Mutating a minibinder against a Fusarium exonuclease

An aspartate, set on a strand among largely hydrophobic neighbours, marked this site on a 3'-5' exonuclease from the Fusarium fujikuroi species complex. The binder was a helical protein of 69 residues.

Target sequence, possibly a single domain: MQNLTSDVEVVNTIQGVKSLADGIAVLNASHRNALPLLYIDIDPQSLGPNGELNLLTIMLCYGPEYRRRLYLVDVNRLANQAFSSRGYYGASLRSILDSASYQKVVFDGVHDLQLMESVSEENSGEPGGWV

Starting binder: SYEREKKLEEVKELLEAAREYIEKGDKEEAERLLAQAANILFDLRGEGKDERKRELRELFRELARRIVQ

A model of the two together, with the target as the first chain:
């Protein structure tokens, strides 16, 4: 059994994004361990002068044994739909990033949070659950 | 500290190995190594003042982009 060899998933379809958002929502509903559920890195660099995101990296940390799974979201291919597509339960990556009920960590602090806000479009005064 | 430097060296070794697998076309092994590197990098989540950590984060991003493409 090679569960660890499937610890990475490339997300480059709309259905894949919807499934990821649904999976995060389900895991968040039962998340009880002491660590944040989401660890996020945004790579803006390779997208030319508009500063559009190229890659969104999400690592989930969940369950009593702190299982980790890495998702590489191809924002260059999916563009706004990476953030706006809603899954079956109604969550999108945008709504998850904007919601204080999802505990999240960014890789480099304030700079990454400002970039996240520009991508998510400011809709709320809440901090979004960032630590 | 010594533990932080040891972890950064481990990340470097994982990423250099992942690069070799990408060049040989073995994306599955490269992905496994990238996941291990990411796990360590996120655990080192202090402020971004550490130039070596920043360089390794950039290497991680470069390799992840190649995997995605």
């Amino acid at each position: 059994m090679q569960n660890l060899t499937s610890d990475v998933e490339v997300v480059n379809t709309i259905q894949g994004v919807k499934s990821l958002a649904d999976g995060i929502a389900v895991l968040n509903a039962s998340h009880r361990n002491a660590l944040p559920l989401l660890y996020i890195d945004i790579d803006p660099q390779s997208l030319g002068p508009n500063g559009e995101l190229n890659l969104l990296t999400i690592m989930l940390c969940y369950g009593p044994e702190y299982r980790r799974r890495l998702y590489l979201v191809d924002v260059n291919r999916l563009a706004n739909q990476a953030f706006s597509s809603r899954g079956y339960y109604g969550a999108s990556l945008r709504s998850i990033l904007d919601s204080a009920s999802y505990q999240k960590v960014v890789f480099d602090g304030v700079h990454d949070l400002q970039l996240m806000e520009s991508v998510s479009e400011e809709n709320s005064g809440e901090p979004g659950g960032w630590v | 500290s010594y533990e932080r430097e040891k972890k950064l060296e481990e990340v470097k070794e994982l990423l250099e190995a992942a690069r070799e697998y990408i060049e040989k076309g073995d994306k599955e092994e490269a992905e496994r190594l990238l996941a291990q590197a990411a796990n360590i990098l996120f655990d080192l989540r202090g402020e971004g003042k550490d130039e070596r950590k920043r360089e390794l984060r950039e290497l991680f991003r470069e390799l992840a982009r190649r995997i995605v493409q």

The binder faced that aspartate, target D41, and the surrounding surface with its second helix (residues 31 to 43 at the interface) and its third (53 to 68). All structures and outcomes were computed from models of the interface, and none was measured. Each trial mutated the template, meaning the best binder so far, and was compared with it.

Trial 1 made E31P/I67V. Binder E31 had rested on target V8, while I67 had only grazed target V10 and L72. Predicted affinity stayed about flat, and the template was kept. The proline reached target L4 as well as V8, and the valine remained peripheral. Binder A35 gained target L70, but N39 lost a backbone hydrogen bond to target R68, so small gains and losses may have cancelled.

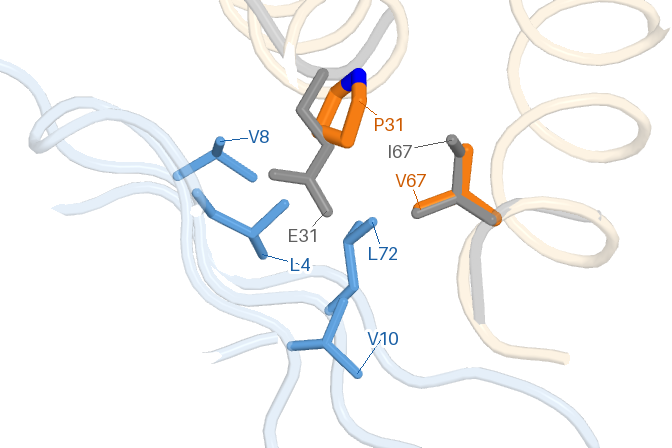
E31P/I67V beside target L4, V8, V10 and L72, with old side chains in gray, new ones in orange and target residues in blue. Only one of the repeated predictions is pictured each time, with dashes for its possible hydrogen bonds; the text follows the consensus of the predictions, so the two can differ.

Trial 2 combined E31Q, at the contact with target V8, and R65F, which replaced an arginine paired with target D43. Here predicted binding fell sharply. The glutamine still touched V8, but the phenylalanine gave up the salt bridge and lay against target N54 and N76, polar partners that probably suited it poorly. Binder N39 also lost contacts with target R68, and neither mutation could be blamed alone.

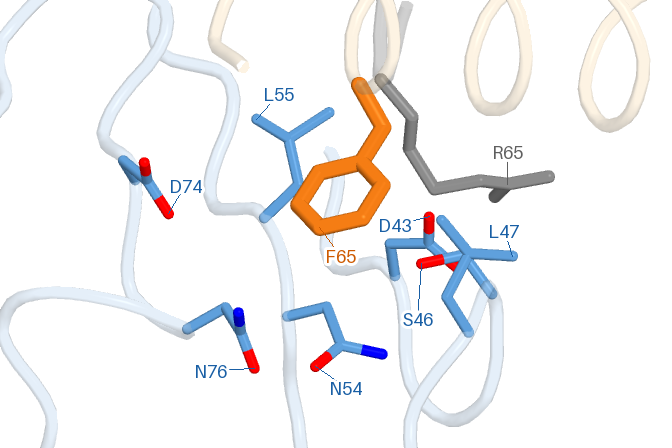
R65F with target D43, N54, L55 and N76.

Trial 3 introduced F42Y/R45Y. Binder F42 had nestled among target Y39, I40, M59 and F107, and R45, in a loop, had leaned on target V105. The variant's engagement with the target likely faded a great deal. Y45 spread over target Y39, V105 and F107, but Y42 lost target I40, and binder L41, R57 and F60 each shed a contact. Two tyrosines may have crowded this greasy patch.

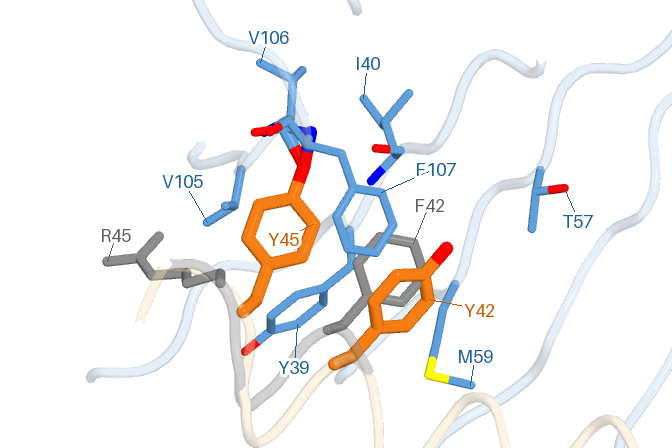
F42Y/R45Y with target Y39, I40, M59, V105 and F107.

Trial 4 paired A35I with F42L. Binder A35 had lightly brushed target V8 and L70, and F42 lay in the patch just described. The change greatly decreased modelled affinity. The isoleucine reached target D7, R69 and L70, while the leucine lost target I40. Binder A38 and L41 also came away from target L70 and F107, so added bulk at 35 may have propped the helix up, although the leucine could have contributed.

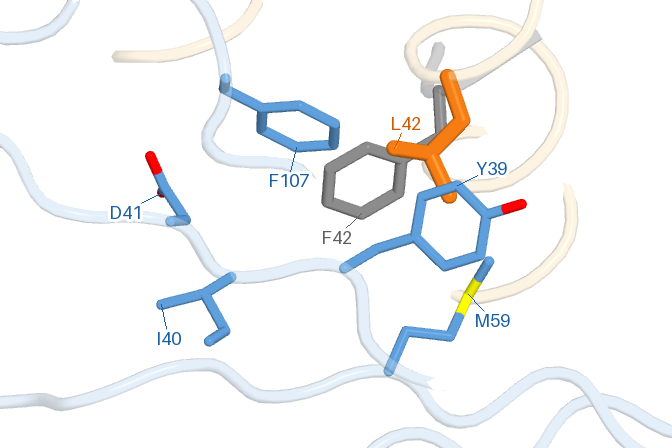
F42L with target Y39, I40, M59 and F107.

Trial 5 made A38F/R57M. Binder A38 had touched only target L70, whereas R57 had formed salt bridges with target D41, D108 and D112 and rested on F107. Predicted affinity went up, and this variant became the template. The binder shifted, with F38 covering target D41, T57, M59 and L70, and M57 lying against target D41 and F107. Binder F42 traded target M59 for V105 and V106. The new hydrophobic packing apparently outweighed the lost salt bridges, though the credit belonged to the pair.

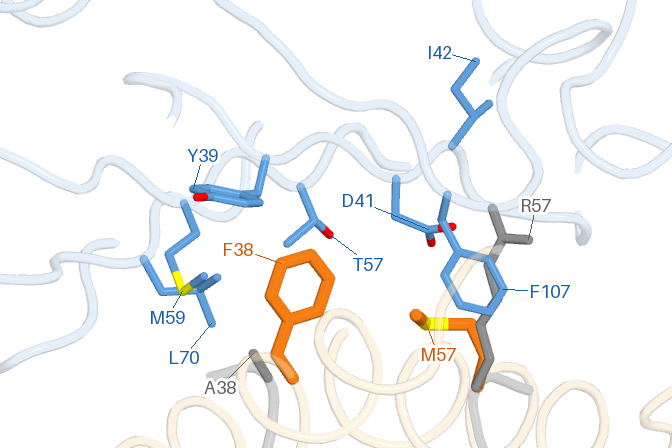
A38F/R57M with target D41, T57, M59, L70 and F107.

Trial 6 added E31L/F42V to this template, where binder E31 met target V8 and F42 met target Y39, I40, V105, V106 and F107. Here predicted binding held steady. The leucine extended to target V10, while the valine touched only target Y39 and M59. A salt bridge between binder D43 and target R68, absent from this template, may have helped offset the smaller side chain.

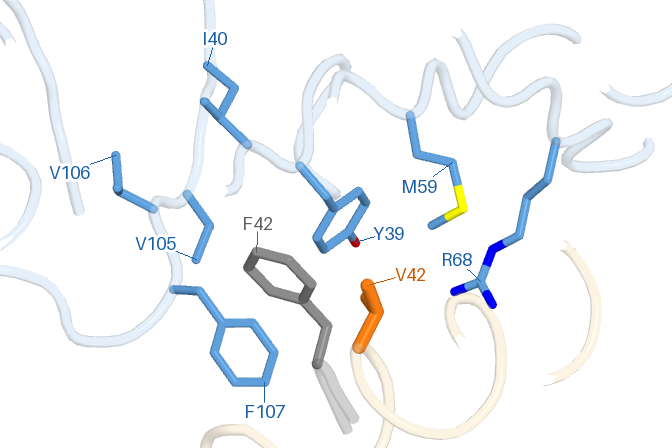
F42V with target Y39, I40, M59, V105 and F107.

Trial 7 tested L41V/F42L, changing a binder leucine that skimmed target F107 along with the well-packed phenylalanine beside it. Engagement with the target likely weakened. V41 remained marginal, L42 kept only target Y39, and the binder moved, parting R45 from target V105 and R61 from target P44. The leucine seemed to surrender the ring's contacts with nothing gained in return.

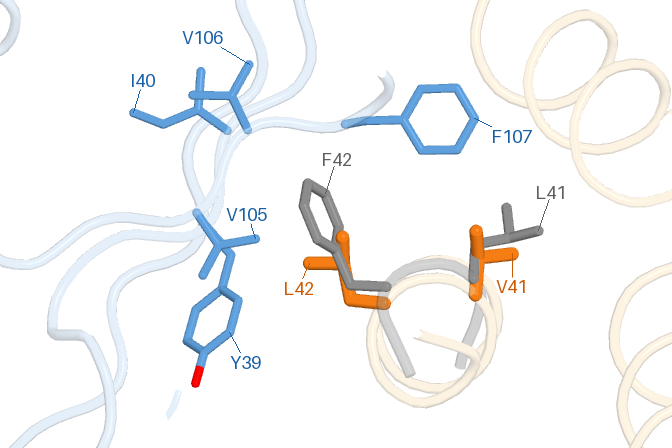
L41V/F42L with target Y39, I40, V105, V106 and F107.

Trial 8 changed the same two residues, at the fringe of target F107 and in the adjoining patch, with L41Y/F42V. Modelled affinity was essentially unaltered. Y41 settled on F107, V42 touched target Y39, M59 and F107, and binder N39 and D43 made new polar contacts with target R68. However, binder K53 and M57 let go of F107, which suggested that contacts had merely been redistributed.

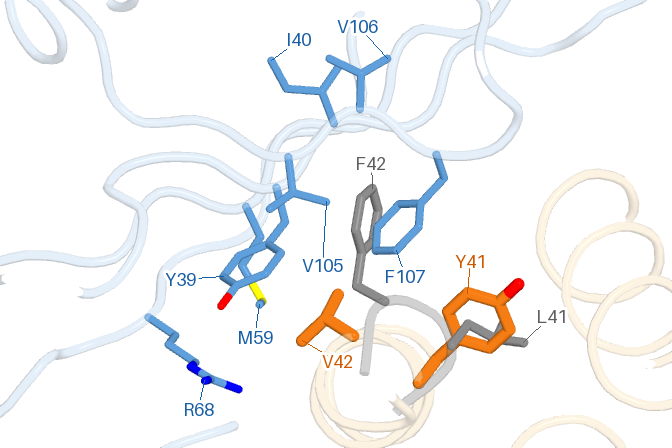
L41Y/F42V with target Y39, M59, R68 and F107.

Trial 9 made F42V alone, removing the ring that reached from target Y39 to F107. Predicted affinity was about level. The valine touched target Y39 and M59, and binder D43 again paired with target R68. This template therefore did not need an aromatic residue at 42. That salt bridge accompanied every valine variant and may have compensated, but the contacts did not fully explain why valine fared better than leucine.

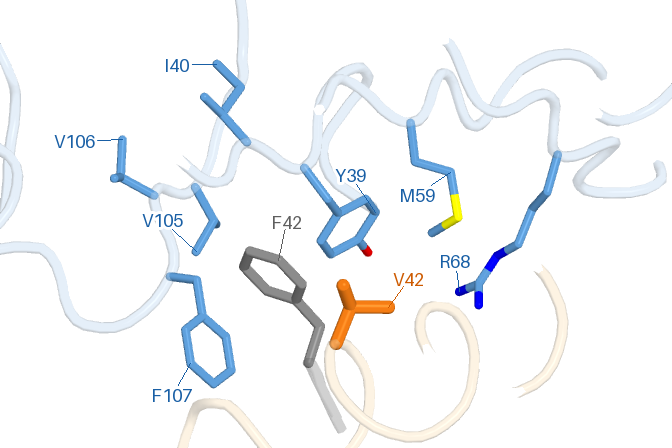
F42V with target Y39, M59, R68 and F107.

Trial 10 combined F42L with F60K. Besides the ring at 42, this replaced a binder phenylalanine lying on target T57 and L70. Here predicted binding dropped steeply, and no reliable bound arrangement emerged from which to read contacts. Burying a lysine against that largely nonpolar surface would probably be costly, although F42L had also appeared in other poor variants.

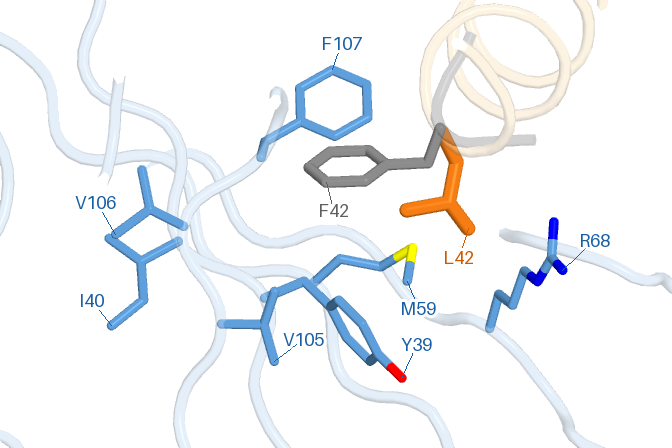
F42L with target Y39, I40, M59 and F107.

Trial 11 made R65H, replacing the binder's salt-bridge partner for target D43. Engagement with the target likely remained much the same. The histidine made only glancing contact with target L55, and binder R61 slipped off target P44. The salt bridge thus looked dispensable in this template, which cautioned against attributing the result of trial 2 to its loss alone.

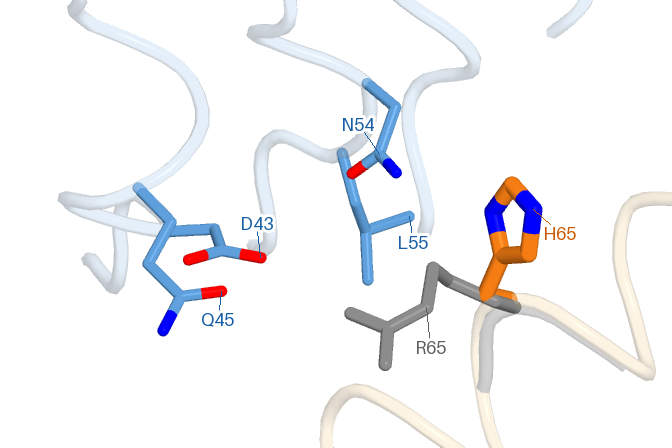
R65H with target D43, Q45, N54 and L55.

Trial 12 made E58A, at a third-helix position with no persistent contact to the target. The change left modelled affinity about where it was. The alanine made no lasting contact either, as would be expected of a position outside the interface.

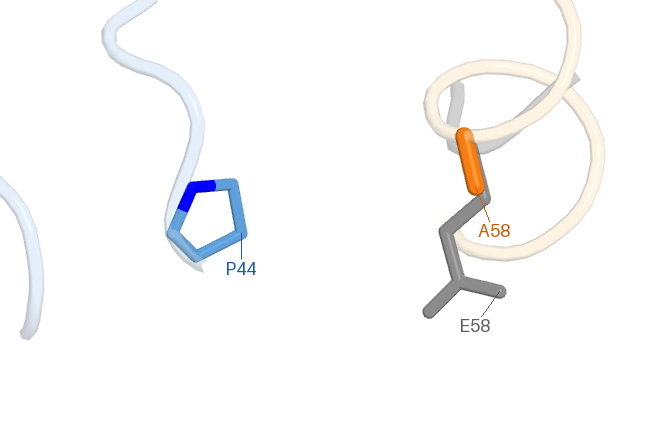
E58A with target P44.

Trial 13 made F38H, exchanging the binder ring that covered target D41, T57, M59 and L70. Predicted affinity went down. The histidine kept M59 and L70 but no longer reached D41 or T57, and binder A35 and N39 lost contacts with target L70 and R68. A smaller, more polar ring probably filled this space less well.

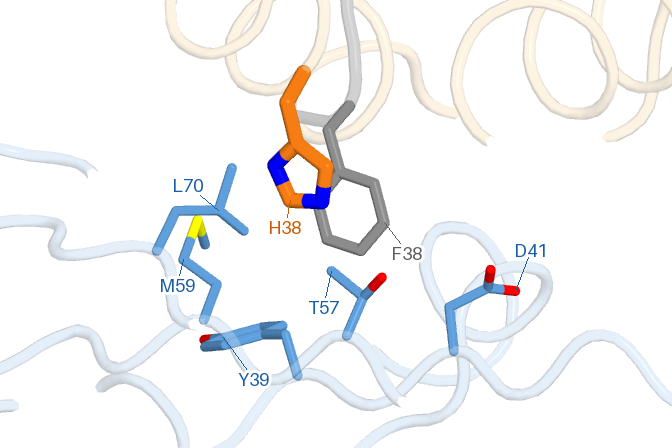
F38H with target Y39, D41, T57, M59 and L70.

Trial 14 made I67S, where the binder's isoleucine had sat at the edge of target V10 and L72. Here predicted binding declined. The serine made no sustained contact. Because valine had been tolerated in trial 1, even light hydrophobic cover seemed useful at this position, though serine may also have made the helix less stable.

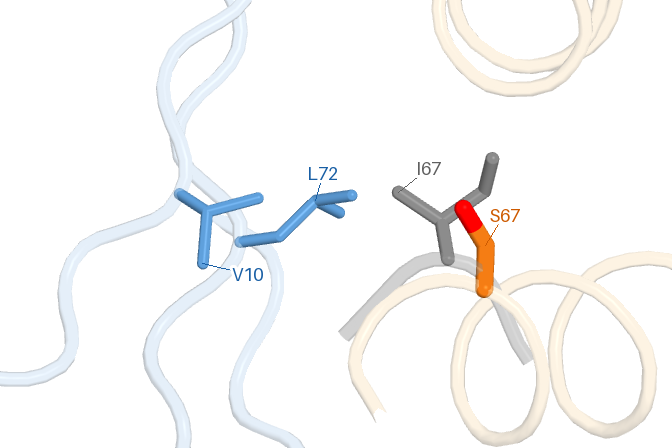
I67S with target V10 and L72.

Trial 15 introduced L41E/R61I. Binder L41 had bordered target F107, while R61 had formed a salt bridge with target D41 and lain along target D43 and P44. Engagement likely fell away severely, and the binder could not be placed with confidence. Isoleucine could not balance the aspartate's charge, and the new glutamate brought another negative charge toward an acidic region; either might have been responsible.

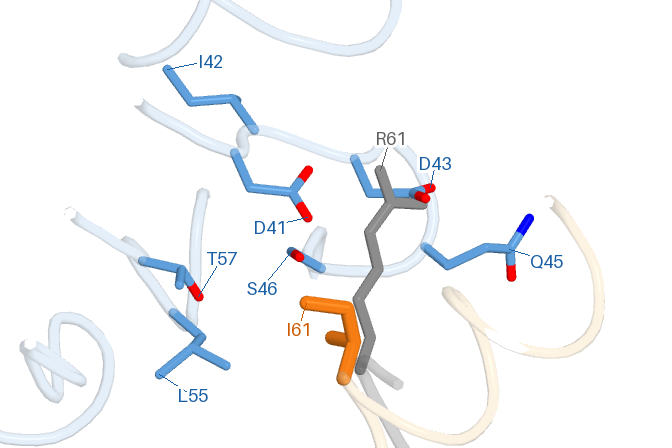
R61I with target D41, I42, D43 and Q45.

Trial 16 made R54K/R61F, changing a binder arginine that just reached target D108 and the one paired with target D41. Modelled affinity decreased greatly, again without a trustworthy docking position. Since R54K conserved the charge at a marginal contact, R61F was the likelier cause. Both trials that removed R61 pointed to a need for positive charge beside target D41, although neither isolated it.

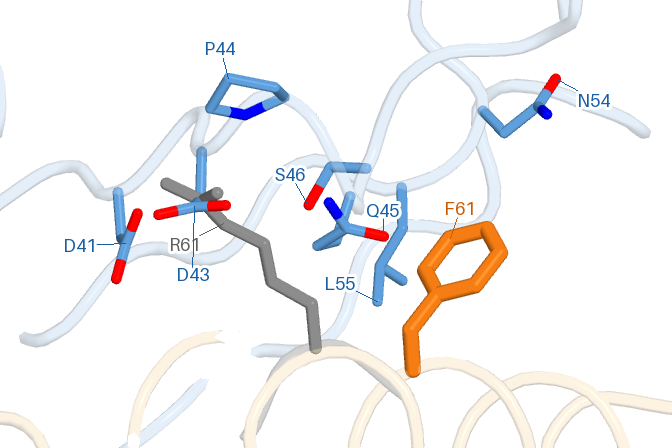
R61F with target D41, D43, P44 and Q45.

Trial 17 made F38Y, adding a hydroxyl to the binder ring over target D41, T57, M59 and L70. Predicted affinity rose, and the mutation was kept. The tyrosine preserved that packing, extended it to target Y39, and hydrogen-bonded to the target backbone at Y39, D41 and T57. Binder R45 and R61 lost touch with target V105 and P44, but satisfying backbone polar groups beside a well-seated ring apparently mattered more.

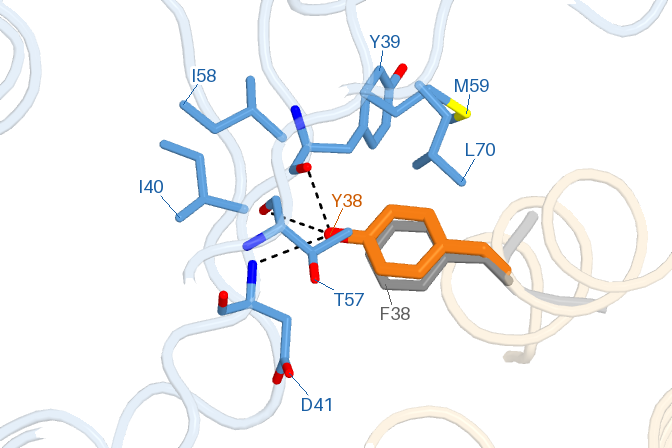
F38Y with target Y39, D41, T57, M59 and L70.

The best design overall was this A38Y/R57M variant, which had a confidently modelled interface and was predicted to bind better than the starting binder.

Final binder: SYEREKKLEEVKELLEAAREYIEKGDKEEAERLLAQAYNILFDLRGEGKDERKRELMELFRELARRIVQ

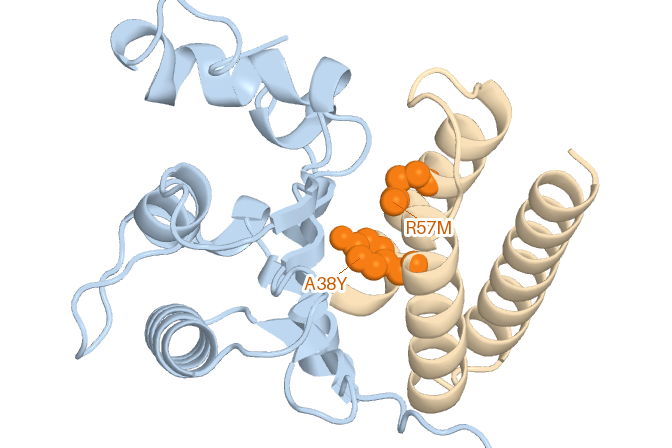
The final complex, with the target in pale blue, the binder in pale orange and the side chains changed from the start as orange spheres.

The predictions favored a large aromatic residue at binder position 38, ideally tyrosine, which could both cover target T57, M59 and L70 and bond to the nearby backbone. They favored keeping arginine at 61 opposite target D41 and phenylalanine at 60 over target T57 and L70, though that evidence came from double mutants. Methionine at 57 served beside target F107 in company with the ring at 38. Position 42 accepted phenylalanine or valine against target Y39, and 67 preferred a hydrophobic side chain near target V10 and L72, where binder V68 also packed. Positions 31 and 58 appeared permissive, and 65 tolerated histidine.

The models argued against histidine at 38 and serine at 67. They also disfavored, always in combination with another mutation, leucine or tyrosine at 42, lysine at 60, hydrophobic replacements at 61 and phenylalanine at 65. Overall, they favored a binder that covered the target's hydrophobic strands closely while supplying partners for the aspartate and backbone groups among them.